Side-chain swaps in a minibinder against a phage head-tail connector protein

The target is a phage gp6-like head-tail connector protein from Pseudoxanthomonas, or possibly one domain of it. Its binding site is a largely helical surface, with a hydrophobic centre bordered by polar and charged residues.

Target sequence: MITVVDLRAFVRVIGDDLDDQLVLALTAGRAEAAAYLGRTPDEEVTDEAMGTLYLARSHFDDADADRCRQVGRLLLFPFRVGSGVGGA

Starting binder, 76 residues: GSAEERARAKRRAKRWLKDYFRRTGEGVSDAEVNSLVNAASDALSLPTFLRLVKRIKSAAGDDGVPDSADEADDDN

Predicted structure:
């Protein structure tokens, strides 16, 4: 399960002053991941969680937003086209 | 070594994804595929990147889909 603390560490923010913005970014990243997958991402699967984190970061870190979206989409891609791929 | 393994994995992933996106018509260009794979390779550790490439192989199909094996050229 991804937390705001996980996203905060990923974007290298110190302290909790930006947590309201990080919550919004995480919510947006989860929604984008779900739209891309056609289902709620399984955040217990490492690569679905990582993909979701990259999408969340793209909604927080403008400087690298496009790159984060690219990485996030590719991490999620295998789970989009095959329902059993992550269950190997 | 590791650099060669990463480079080979990048080339394979790019080939499978380009073929996949052309067949499905999702509007992802070959240049976008290059960018996606390069970004993932740069951002991820080698073990994580190799795991991703293995999943791409399984998901995109390196030999085509069973239902269209005889009709691979007719797929969109």

The structures and binding changes described here all come from a model's prediction of each variant's interface, and none is measured. Each variant is built on the incumbent, the best design so far, and compared with it.

At the outset, the binder's first helix sets Leu17, Tyr20 and Phe21 against target Phe77, and its second reaches target Gln70. Its third helix runs past target Asp47 and Met50 and along the nonpolar stretch from Leu74 to Phe79.

The swap R51Y makes predicted binding much weaker. Binder Arg51, on the third helix, forms a salt bridge with target Asp47, whereas the tyrosine variant cannot be placed reliably on the target. A rigid, neutral ring probably cannot stand in for a flexible positive chain beside this carboxylate. Arg51 stays.

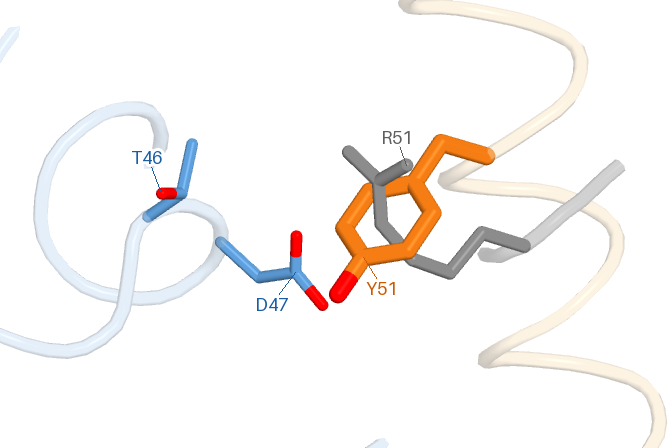
R51Y beside target Thr46 and Asp47, with the old side chain in gray, the new one in orange and target residues in blue. Each close-up shows one of several predicted models, with close polar atoms joined by dashes; the text counts only contacts that most of the models share.

One helical turn along, R55N is predicted to improve binding. Binder Arg55 pairs with target Asp47 and rests against Pro78 and Phe79. Asparagine keeps only the Pro78 contact, while binder Tyr20 gains a hydrogen bond to target Arg80. The shorter side chain may let the binder settle more favorably, with Arg51 still available to Asp47. This variant becomes the incumbent.

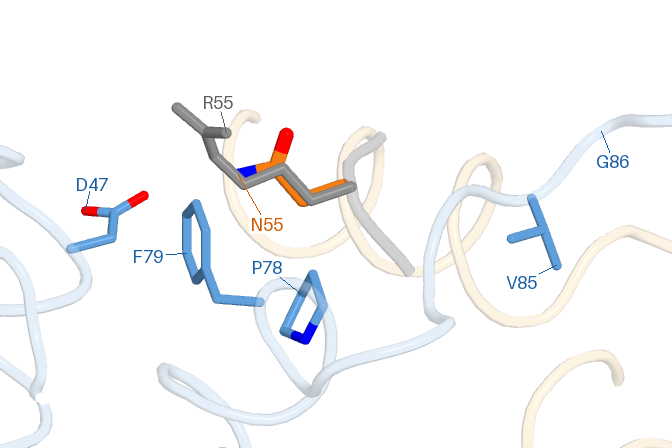
R55N with target Asp47, Pro78, Phe79, Val85 and Gly86.

With K57R, predicted binding is stronger. Neither lysine nor arginine at this third-helix position touches the target consistently, although nearby binder Asn55 now hydrogen-bonds to target Asp47. The charge is unchanged, so the benefit may come indirectly, through a small adjustment of the helix. Arg57 is carried forward.

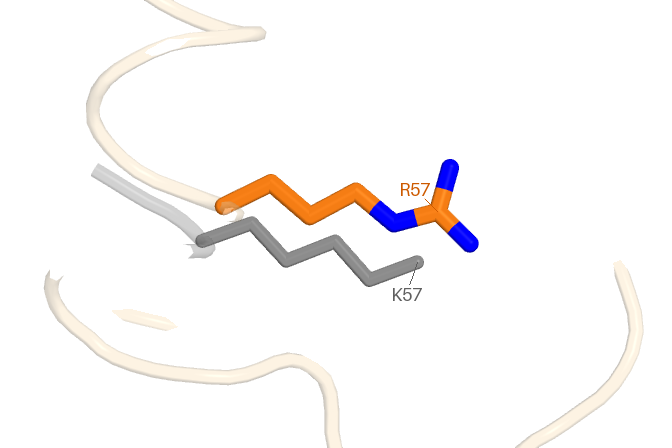
K57R, with no target residue close enough to draw.

Together, E5I and L36S are predicted to improve binding. Binder position 5, in the first helix, makes no lasting target contact before or after. In the second helix, Ser36 lies against target Gln70 as Leu36 did, while binder Ala39 loses its contact with that glutamine. A small polar residue may suit the amide better than leucine, but neither swap can be credited alone. Both join the incumbent.

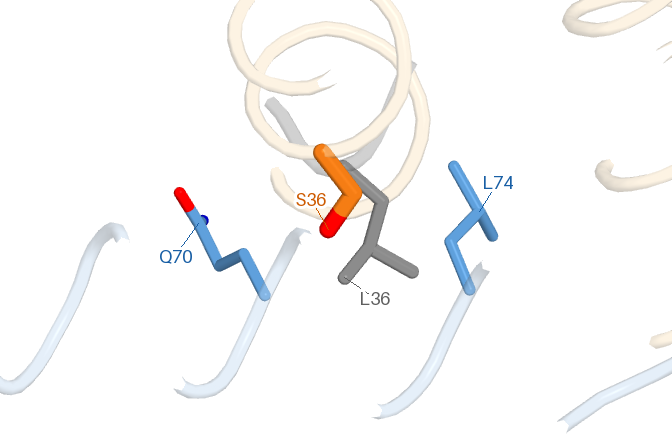
L36S near target Gln70 and Leu74.

The pair A31E and A60T leaves predicted binding about the same. Binder position 31, on the second helix, stays clear of the target, and Thr60, on the third, meets target Phe77 just as alanine does. Threonine's methyl group can plausibly preserve that nonpolar contact. Neither swap is kept.

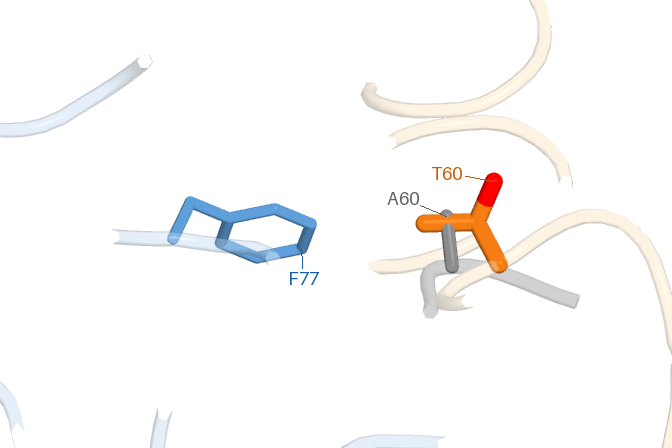
A60T against target Phe77.

N76Q makes no appreciable difference to predicted binding. The binder's terminal residue has no persistent target contact with either amide, so the extra length apparently offers nothing. The incumbent stands.

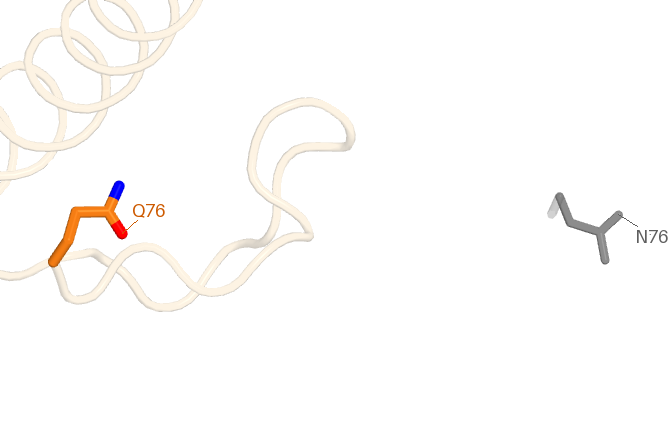
N76Q, with the old binder laid onto the new pose and no target residue near enough to show.

Predicted binding holds level with E26D. Binder Glu26, in the loop after the first helix, forms a salt bridge with target Arg80. The shorter aspartate only grazes that arginine, and the hydrogen bond from binder Tyr20 disappears too. Both links therefore seem dispensable here, perhaps because water competes well for such polar groups. Glu26 is retained.

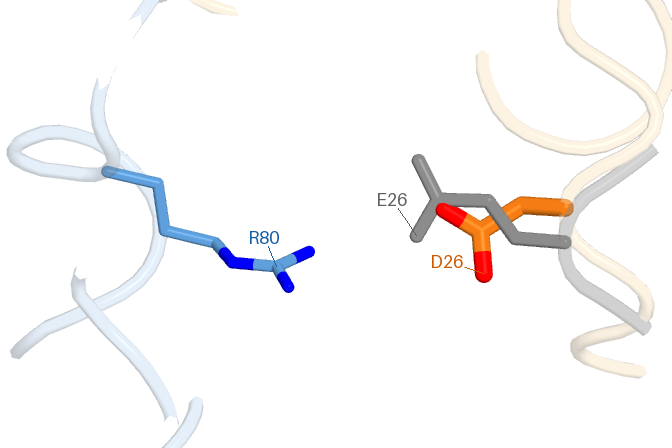
E26D beside target Arg80.

Combining A31E with D42E yields essentially unchanged predicted binding. Binder Glu31 again finds no partner. Farther along the second helix, Glu42 reaches target Arg67 and forms a salt bridge that the shorter Asp42 does not. The added ion pair brings no evident net benefit, and both swaps are set aside.

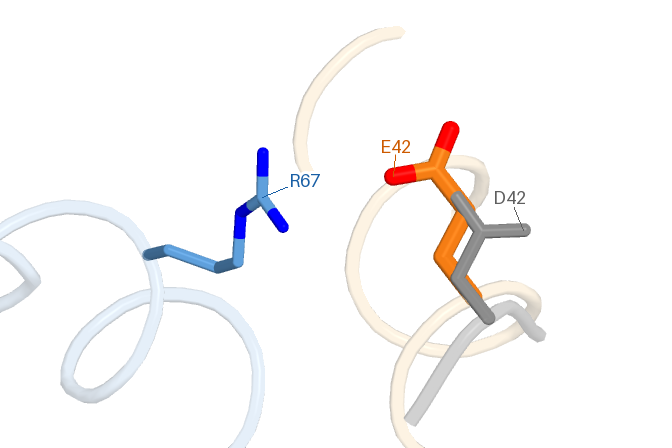
D42E with target Arg67.

On its own, A60T has little effect on predicted binding. Binder residue 60 remains against target Phe77, supporting the view that this position accepts a somewhat larger, branched side chain without profiting from it. Alanine stays.

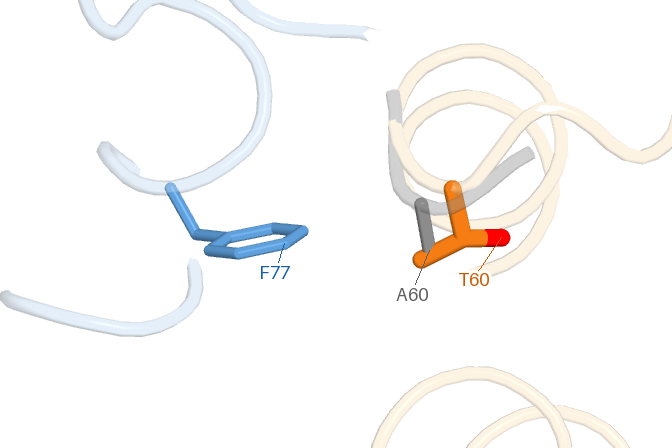
The single swap A60T next to target Phe77.

L52K is predicted to impair binding severely. In the incumbent, Leu52 on the third helix nestles against target Leu74 and Leu75. Lysine keeps the Leu75 contact but leaves Leu74, touching target Asp47 and forming a salt bridge with it. The binder also loses its hydrogen bonds from Tyr20 to Arg80 and from Ser35 to Gln70, along with the contact between its Thr48 and target Met50. A charge in this hydrophobic patch appears to unsettle the wider interface, at a cost the new ion pair cannot repay. Leu52 remains.

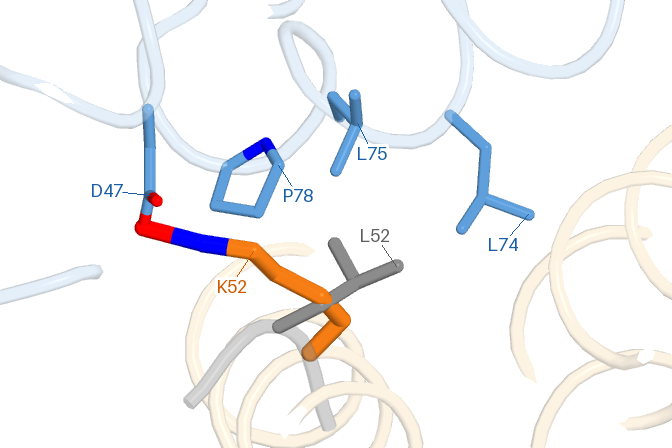
L52K among target Asp47, Leu74, Leu75 and Pro78.

For S68A, predicted binding is comparable to the incumbent's. This position in the binder's acidic tail has no stable contact with the target either way, so removing the hydroxyl probably matters little. The swap is dropped.

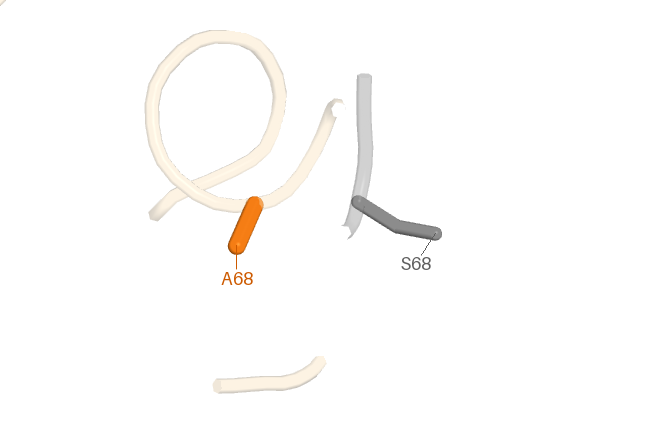
S68A, with the old binder superimposed on the new pose and no target residue in range.

P47A neither raises nor lowers predicted binding noticeably. Binder Pro47 sits near the start of the third helix, and neither it nor alanine engages the target. Proline's backbone restraint seems unnecessary for the interface, but with no gain from the swap, the incumbent continues.

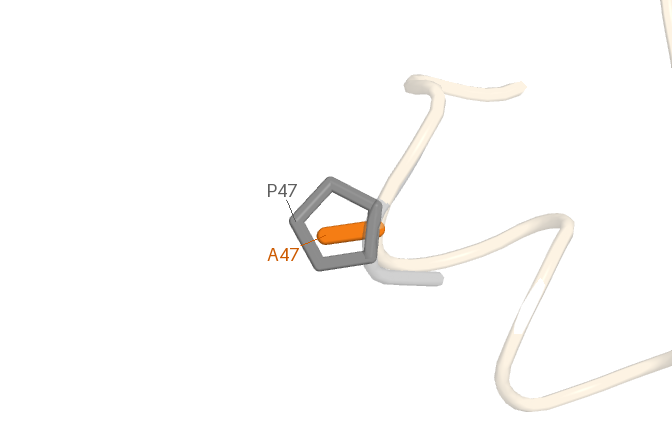
P47A, with no target residue close enough to appear.

Under S35A, predicted binding stays much as it was. Binder Ser35, on the second helix, hydrogen-bonds to target Gln70, while alanine lacks the hydroxyl and only brushes it. That bond apparently contributes little on balance. Serine is kept.

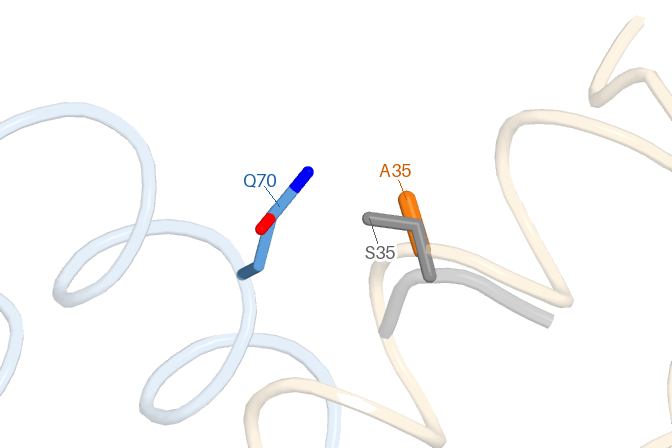
S35A beside target Gln70.

A59S leads to far weaker predicted binding. Binder Ala59, on the third helix, fits against target Phe77 and Pro78, and with serine the model finds no convincing arrangement of the complex. A hydroxyl pressed between these nonpolar rings would likely give up water without finding a partner. Serine also favors helices less than alanine does. Ala59 stays.

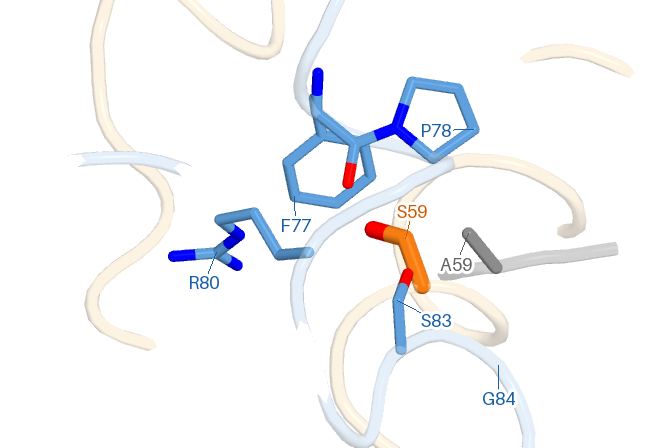
A59S laid onto the earlier design's pose, with target Phe77, Pro78, Arg80, Ser83 and Gly84.

S36D leaves predicted binding roughly where it is. Binder Asp36 hydrogen-bonds to target Gln70, which serine simply lies against, and binder Ala39 regains its contact with that residue. This polar margin seems to accept either small side chain without rewarding the additional bond. Ser36 remains.

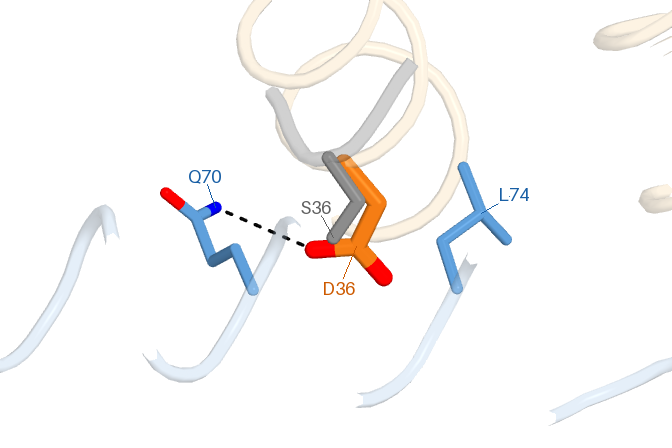
S36D near target Gln70 and Leu74.

The combination of L52E and I56M is predicted to impair binding greatly. On neighboring turns of the third helix, binder Leu52 covers target Leu74 and Leu75, and Ile56 adds to the packing on Leu74. The variant has no dependable bound structure. A carboxylate against leucines, and near target Asp47, is a plausible cause given the L52K result, but methionine's share cannot be separated. Neither swap is adopted.

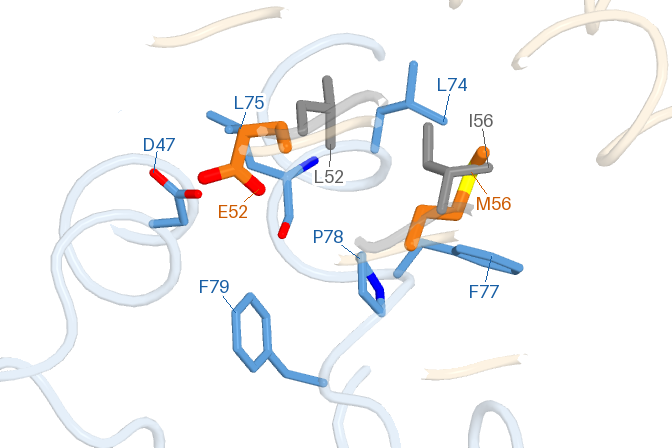
L52E and I56M laid onto the earlier design's pose, with target Asp47, Leu74, Leu75, Phe77, Pro78 and Phe79.

The best design overall carries E5I, L36S, R55N and K57R. Its predicted binding is much stronger than that of the starting binder, and its interface is modelled with confidence.

Final sequence: GSAEIRARAKRRAKRWLKDYFRRTGEGVSDAEVNSSVNAASDALSLPTFLRLVKNIRSAAGDDGVPDSADEADDDN

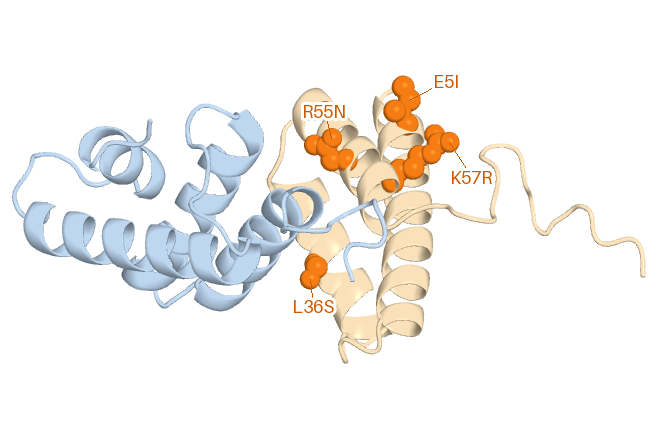
The final complex, with the target in pale blue, the binder in pale orange and the side chains that differ from the start as orange spheres.

For this target, the predictions favor a nonpolar core with a well-placed positive charge beside it. They support leucine at binder position 52 against target Leu74 and Leu75, alanine at 59 against Phe77 and Pro78, and arginine at 51 facing Asp47. Binder Leu17, Tyr20 and Phe21 surround target Phe77, Leu44 covers Tyr54, Val71 and Leu75, and Ile56 meets Leu74, although none of these binder residues is tested alone. Asparagine is preferred to arginine at 55, and arginine to lysine at 57, while 36 accommodates serine or aspartate and 60 alanine or threonine. Adding or removing polar links to target Arg67, Gln70 and Arg80 does little by itself. The predictions argue most strongly against a charge at binder position 52, a hydroxyl at 59 and exchanging Arg51 for a neutral ring.